The target is a liver-like fatty acid-binding protein from Enteropneusta, the acorn worms, and the sequence used here may be one domain of it. The site spans a helical region and nearby loops, where hydrophobic side chains lie among charged ones.

Target sequence: MAGCDTADLVGKWELVRHENSEALFAAIGVPEELRQKMAAIKNTMDIQEQDGDWVITETTFPGQPDRVQKFRLGQEEELPTLFGKRKCIVTLEGGKLMNRSANPEEPIEFVGCREVINGELVVKAILPKKDVVGTAYYAKIG

The starting design is a 66-residue minibinder: MTKAEKLYELYKRLIAEALEKAGDDEDLANIAKNNILQIAKKELTEVKKEEPGFSVDEIIEKLRNQ

The two are predicted to dock like this:
């Protein structure tokens, strides 16, 4: 039964630290002048699931929508990604919420991974062709 | 120049440089521009608290369409 994996991910999460964020920002074209500013941005991630419908909302600045992903597992959805809107399939794999491009002909530059480890939400942005993985850690706030 | 006008000129340059660096790599160009605009929006929103009299959304749209 997949219910306990979903319960681990569901909630409101606040960013507390990064690993390898400078390399990730460089790989996605963020000018050097802005990388420290971008790394200092504190955001929240609200992960909700009901009856197979997932909604993940990232809020970087109060009162401003940032990124909203709505999907059902295993179904092709057009979702906002680091490369803009892309057709993706999201799966739950051993407690990991995996986001991958659905179109093999796109230049696939991004794989997303969300999982809970020791009570923290660990979010990885994986750029396989650039050999870069950026990791963000979130603490549960509700 | 107001703070908002100074920020507009700064981000206009940064976007132009990022797009030039990306060249024909359309994915890189899009992600770089979107991330730069996100940071620009944060800073313009803070400036509006001190210097109301401009639209953050209008400036962001001008930057997006350069």
């Amino acid at each position: 039964m997949a219910g306990c994996d979903t319960a681990d991910l569901v909630g409101k999460w606040e960013l507390v630290r990064h690993e390898n964020s400078e390399a990730l920002f460089a790989a996605i074209g963020v000018p050097e002048e802005l990388r420290q500013k971008m790394a200092a941005i504190k955001n929240t991630m609200d992960i909700q699931e009901q009856d197979g419908d997932w909604v993940i909302t990232e809020t970087t600045f109060p009162g401003q929508p940032d990124r909203v992903q709505k999907f059902r597992l295993g179904q092709e959805e057009e979702l906002p990604t680091l490369f803009g809107k892309r057709k993706c399939i999201v799966t739950l794999e051993g407690g990991k919420l995996m986001n991958r491009s659905a179109n093999p002909e796109e230049p696939i530059e991004f794989v997303g991974c969300r999982e809970v480890i020791n009570g923290e939400l660990v979010v990885k942005a994986i750029l396989p062709k650039k050999d870069v993985v950026g990791t963000a850690y979130y603490a549960k706030i509700g | 120049m107001t703070k908002a006008e100074k920020l507009y000129e700064l981000y206009k340059r940064l976007i132009a440089e990022a797009l030039e660096k990306a060249g024909d790599d359309e994915d890189l160009a899009n992600i770089a521009k979107n991330n730069i605009l996100q940071i620009a929006k944060k800073e313009l929103t803070e400036v509006k608290k001190e210097e109301p009299g401009f639209s953050v959304d209008e400036i962001i749209e001008k930057l997006r369409n350069q």

Helix 1 of the binder faces target Pro31, Glu33 and Leu34, while helix 2 runs from target Ile28 and Phe83 toward Lys37 and Phe61. Each candidate makes one swap in the parent sequence, meaning the best design so far. All structures and binding effects described here are computed predictions, not laboratory measurements.

## Candidate 1: I36M

The swap I36M, in helix 2, is expected to reduce affinity greatly. In the parent sequence, binder Ile36 rests against target Pro31 and Leu34, but with methionine the binder has no reliable placement. The spot may need a compact, branched side chain, so isoleucine stays.

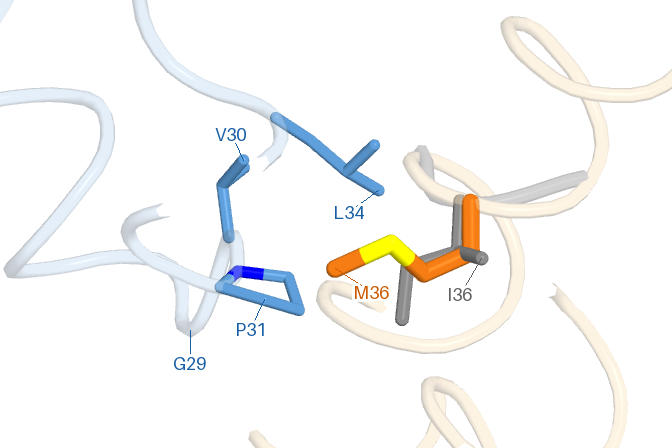
I36M laid onto the earlier pose, with the old side chain gray, the new one orange, and target Gly29, Val30, Pro31 and Leu34 blue. These views use one predicted model apiece and draw its polar contacts as dashes; the text counts only contacts that most of the models share.

## Candidate 2: I31A

The calculation favors I31A, also in helix 2. Binder Ile31 touches target Ile28 and Phe83, whereas alanine keeps only Phe83. Elsewhere, binder Ala18 meets target Pro31, and binder Lys21 approaches the like-charged target Arg35. A smaller side chain plausibly lets the helices settle more comfortably on the site. The swap enters the parent sequence.

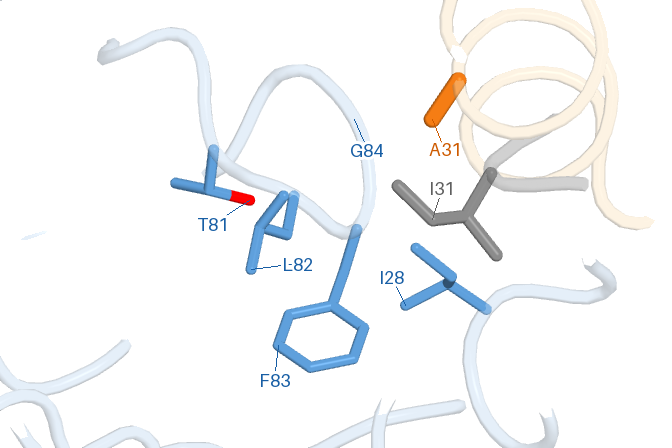
I31A beside target Ile28, Leu82 and Phe83.

## Candidate 3: I39L

With I39L, affinity is expected to stay about the same. Binder Ile39, in helix 2, contacts target Leu34, Lys37 and Met38, and leucine trades Met38 for Ile41. Binder Asp27 loses a salt bridge to target Arg86, and binder Ile36 loses target Pro31. These changes apparently balance or matter little, and the swap is not kept.

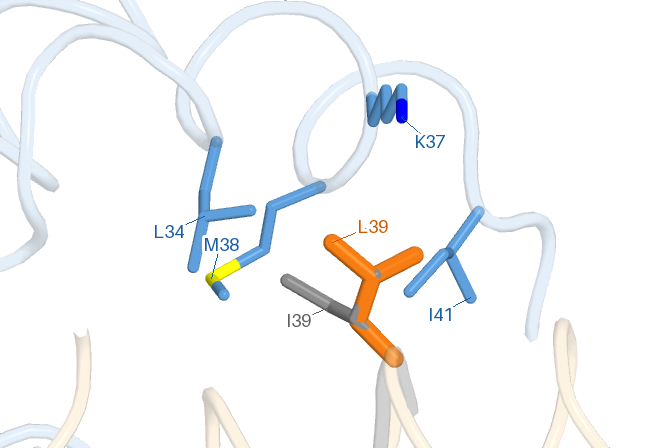
I39L among target Leu34, Lys37, Met38 and Ile41.

## Candidate 4: E43D

The E43D candidate is expected to be a weaker binder. Binder Glu43, in helix 2, both lies against target Lys37 and forms a salt bridge with it. Aspartate, one methylene shorter, keeps the charge pairing but not the packing, and the bridge from binder Asp27 to target Arg86 also disappears. Reach seems to matter along with charge, and glutamate remains.

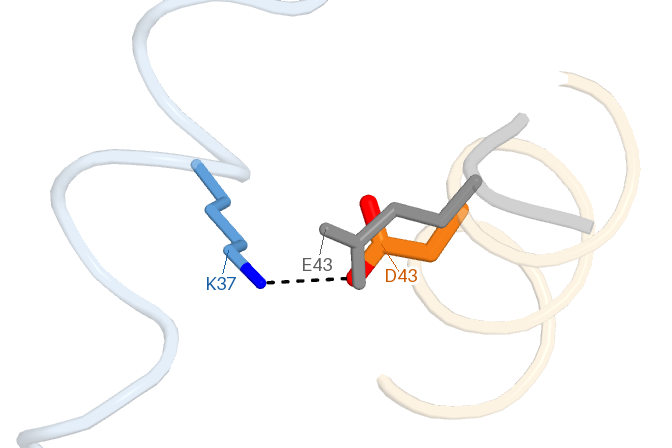
E43D next to target Lys37.

## Candidate 5: E43R

At the same position, E43R is strongly disfavored by the calculation. The parent's glutamate pairs with target Lys37, while the arginine variant yields no dependable bound structure. Replacing an attraction with a repulsion between positive charges is the likely cause. The parent sequence is unchanged.

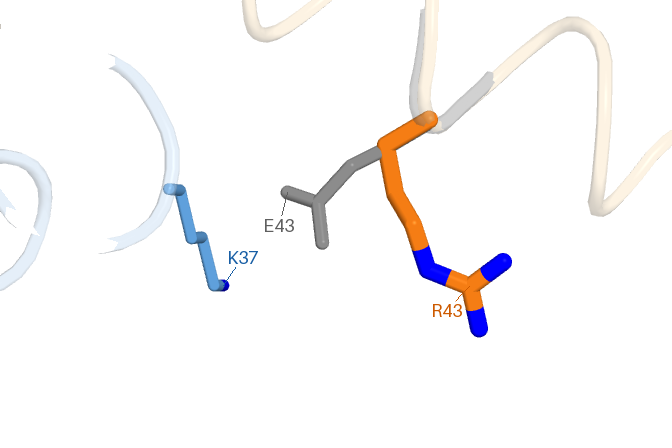
E43R laid onto the earlier pose, near target Lys37.

## Candidate 6: A31Y

A31Y is expected to give a much weaker binder. Binder Ala31 sits against target Phe83, and with tyrosine the bound arrangement becomes uncertain. An aromatic ring can be a good partner for phenylalanine, but only if there is room. Since alanine also fares better than isoleucine, space here is probably tight, and alanine is retained.

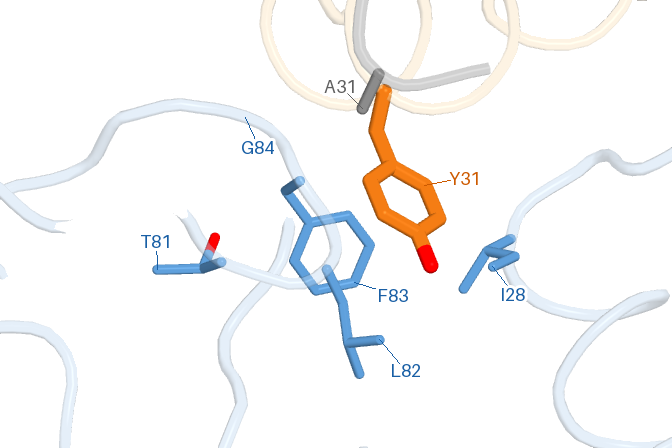
A31Y with target Ile28, Leu82 and Phe83.

## Candidate 7: I39M

The swap I39M is expected to enhance affinity. Like isoleucine, methionine contacts target Leu34, Lys37 and Met38, so the visible differences lie elsewhere. Binder Ala31 now touches target Ile28, binder Ala32 forms a backbone-to-backbone hydrogen bond with that residue, and binder Asn35 meets target Val30. Binder Lys21 also moves away from target Arg35.

In exchange, binder Ala18 leaves target Pro31, and binder Gln38 loses a hydrogen bond to target Thr60. The flexible, unbranched methionine may allow helix 2 to seat more closely. It joins Ala31 in the parent sequence.

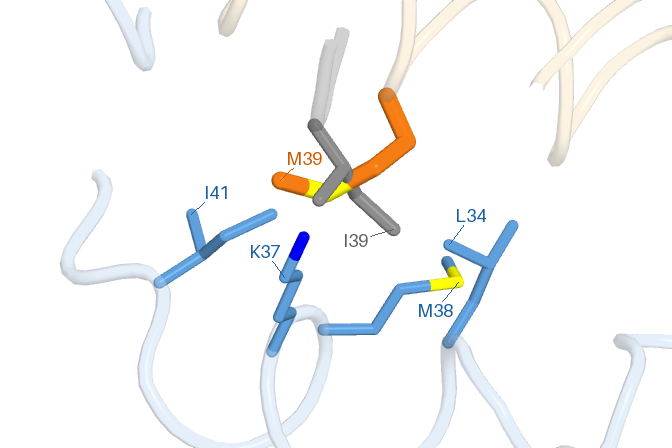
I39M among target Leu34, Lys37, Met38 and Ile41.

## Candidate 8: L28P

The calculation strongly disfavors L28P, in helix 2. Binder Leu28 lies against target Ile28, which proline only grazes. Proline also lacks an amide hydrogen and restricts the backbone, so strain in the helix could add to the loss of hydrophobic contact. Leucine stays.

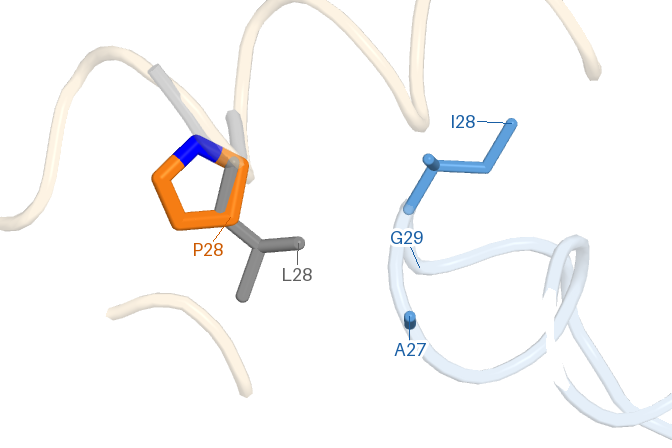
L28P opposite target Ala27, Ile28 and Gly29.

## Candidate 9: L14V

In helix 1, L14V is expected to reduce affinity sharply. Binder Leu14 covers target Pro31 and Leu34, and the valine variant cannot be placed with confidence. Valine is still hydrophobic, but it is shorter and less suited to a helix, and either property could contribute. The swap is dropped.

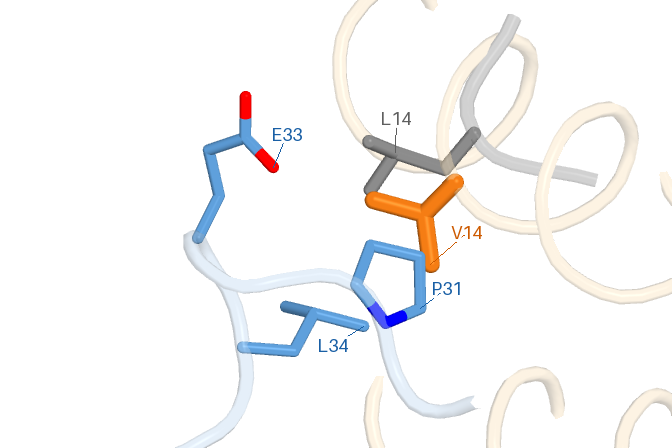
L14V facing target Pro31, Glu33 and Leu34.

## Candidate 10: D27N

The D27N candidate is expected to be a weaker binder. Binder Asp27, in helix 2, touches target Phe83 and forms a salt bridge with Arg86, close to the like-charged Glu109. Asparagine instead contacts target Gly84 and Lys85, hydrogen bonding to the Lys85 backbone, and the whole binder shifts.

Binder Asp25 takes over target Arg86, binder Leu28 reaches target Phe83, and binder Lys21 nears the positive target Arg35. Meanwhile, binder Ala31 loses target Ile28 and Phe83, and the backbone hydrogen bond from binder Ala32 breaks. The new contacts seem not to repay these losses, so aspartate remains.

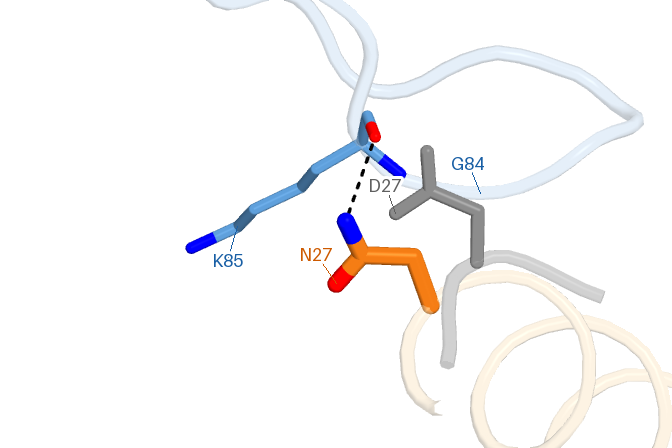
D27N near target Gly84 and Lys85, with the old binder laid onto the new pose.

## Candidate 11: K42Y

With K42Y, the design is expected to be a stronger binder. Binder Lys42, in helix 2, contacts target Ile41. Tyrosine keeps that partner and adds target Phe61 and Pro62. Its broad ring probably suits the aromatic and proline surfaces of this loop better than a slender, charged chain does. The parent sequence now carries I31A, I39M and K42Y.

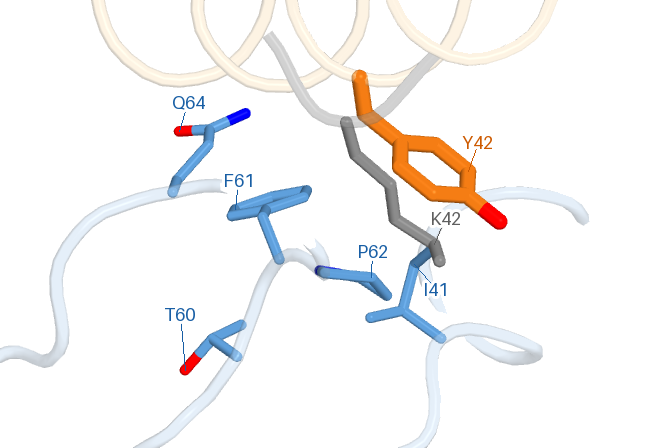
K42Y beside target Ile41, Phe61, Pro62 and Gln64.

## Candidate 12: Y11K

The helix 1 swap Y11K is disfavored by the calculation. Binder Tyr11 leans on target Leu34, whereas lysine hardly reaches it. The likely cost is reduced cover for a hydrophobic side chain, and tyrosine is retained.

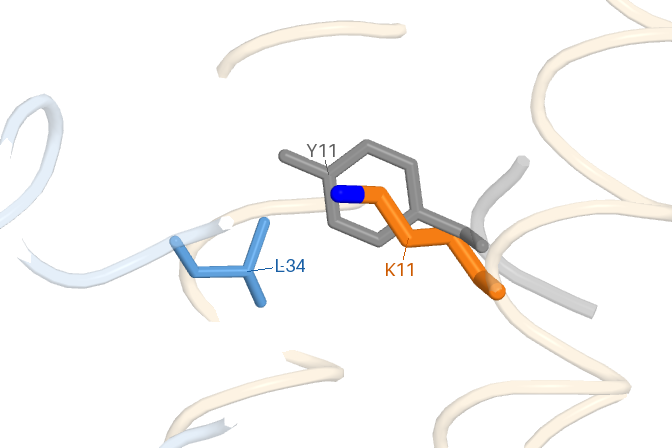
Y11K next to target Leu34.

## Candidate 13: D27A

D27A is expected to leave affinity essentially unchanged. Alanine largely gives up the aspartate's contacts with target Phe83, Arg86 and Glu109, and binder Met39 loses target Met38. Relief from repulsion by Glu109 may offset the lost salt bridge to Arg86, a reminder to judge a charge pair together with its neighbours. The swap is not adopted.

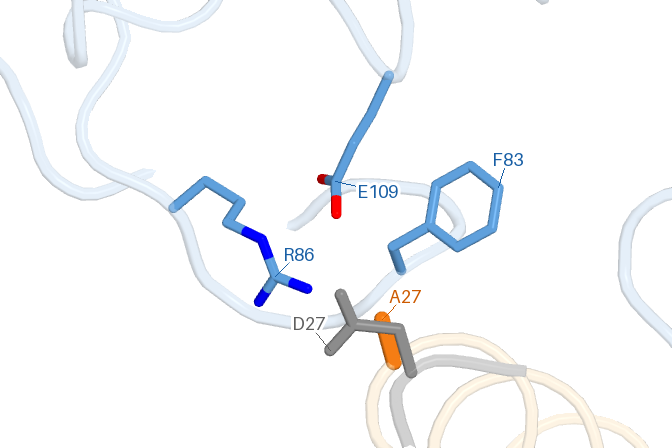
D27A with target Phe83, Arg86 and Glu109.

## Candidate 14: R13K

The calculation is roughly indifferent to R13K, in helix 1. Binder Arg13 forms a salt bridge with target Glu33, while lysine finds no lasting partner on the target. The bridge therefore appears to contribute little, as is common when water competes for charged groups. Arginine stays.

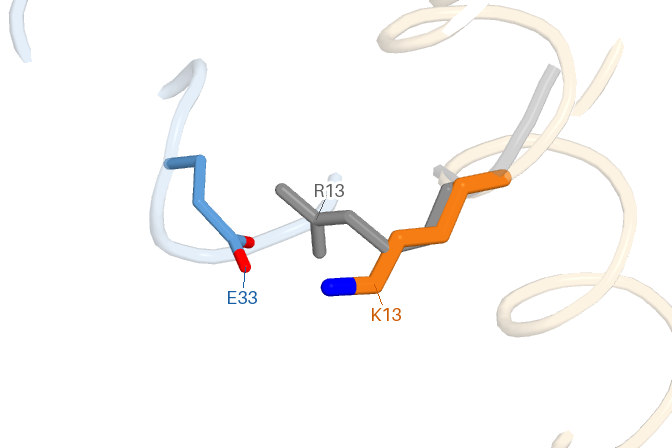
R13K near target Glu33.

## Candidate 15: D27S

The D27S candidate is expected to bind about as well as the parent sequence. Serine replaces the aspartate's salt bridge and its contact with target Phe83 by hydrogen bonds to target Arg86 and Glu109, while binder Met39 loses target Met38. A neutral hydroxyl can partner either charge, which may make this an even trade. The parent sequence keeps Asp27.

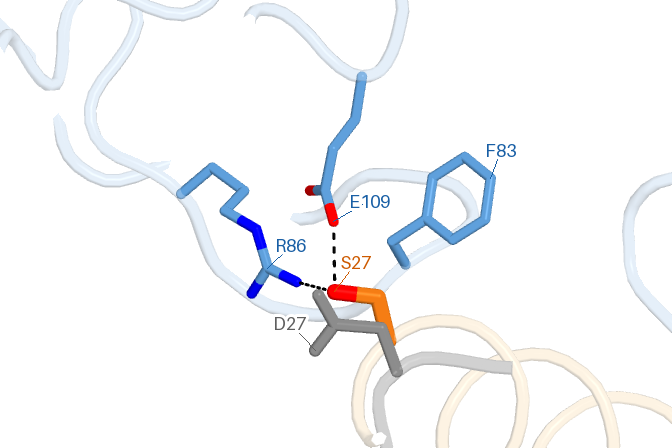
D27S with target Phe83, Arg86 and Glu109.

## Candidate 16: I36W

I36W is expected to reduce affinity by a wide margin. Binder Ile36 fits against target Pro31 and Leu34, but no trustworthy complex emerges with tryptophan. Taken with the methionine result, this suggests that shape matters here and hydrophobicity alone is insufficient. The swap is discarded.

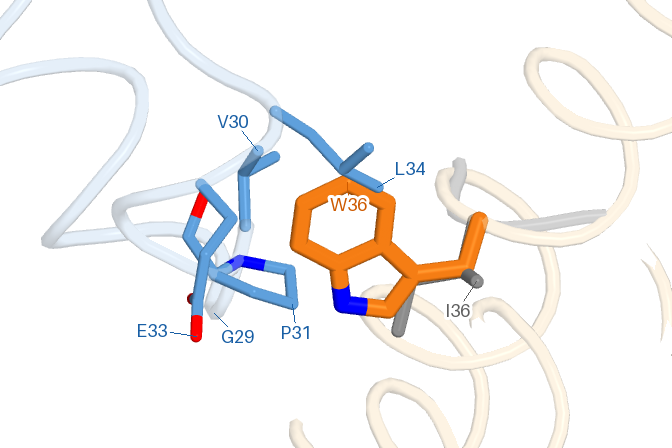
I36W laid onto the earlier pose, near target Val30, Pro31 and Leu34.

## Candidate 17: L14Q

The swap L14Q is heavily disfavored by the calculation. In the current parent sequence, binder Leu14 contacts target Pro31, Glu33 and Leu34. Glutamine still reaches Pro31 and Leu34, although binder Met39 loses its own contact with Leu34. A polar amide against this nonpolar patch probably sheds water without adequate compensation. Leucine remains.

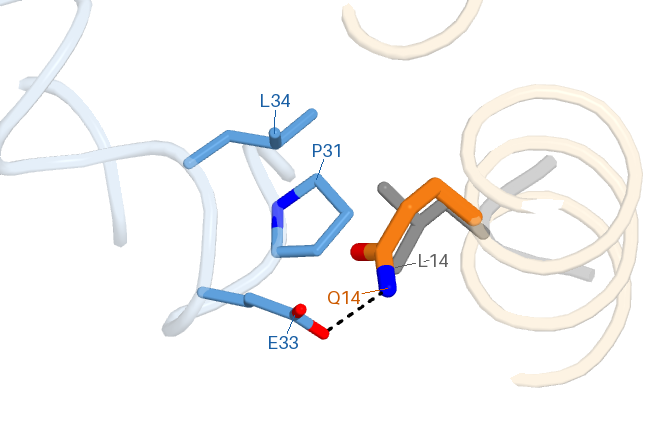
L14Q facing target Pro31, Glu33 and Leu34.

## Candidate 18: E43R

Made in a parent sequence that now includes Met39 and Tyr42, E43R is expected to reduce affinity. The glutamate's packing and salt bridge with target Lys37 give way to a close approach of positive charges, while binder Met39 gains target Phe61. The penalty is milder than before, perhaps because the intervening swaps help hold the binder in place. Glutamate is retained.

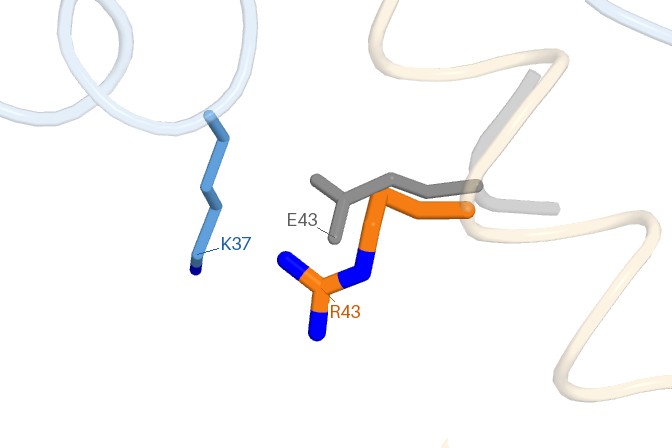
E43R next to target Lys37.

## What the target asks of a binder

The best design combines I31A, I39M and K42Y. It is expected to be a much stronger binder than the starting design, and its interface is predicted with confidence.

Final sequence: MTKAEKLYELYKRLIAEALEKAGDDEDLANAAKNNILQMAKYELTEVKKEEPGFSVDEIIEKLRNQ

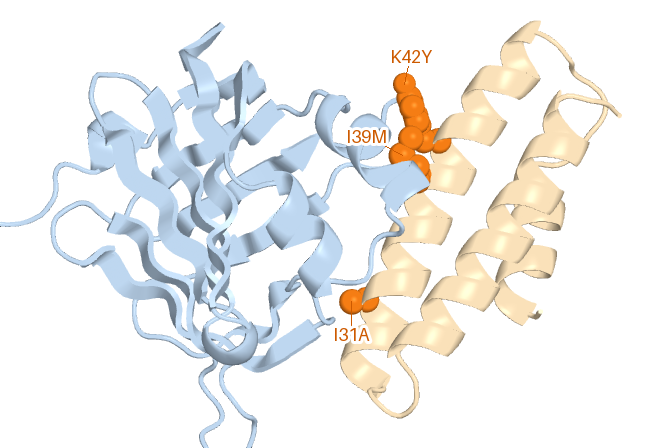
The final complex, with the target pale blue, the binder pale orange, and side chains that differ from the start as orange spheres.

The predictions favor a closely fitted hydrophobic centre over target Pro31 and Leu34, formed by binder Leu14 and Ile36 with support from Tyr11. Along helix 2, they favor leucine at 28 against target Ile28, a small residue at 31 beside target Phe83, flexible methionine at 39 over target Leu34, Lys37 and Met38, and an aromatic ring at 42 against target Phe61 and Pro62.

Among the salt bridges tested, the clearest predicted preference is for binder Glu43, which has both the charge and the length to engage target Lys37. Binder position 13 tolerates lysine, and position 27 tolerates alanine or serine, though asparagine is disfavored. The predictions also argue against a shorter or polar side chain at binder position 14, a longer or bulkier one at 36, bulk at 31, proline at 28, lysine at 11, and a shortened or positive side chain at 43.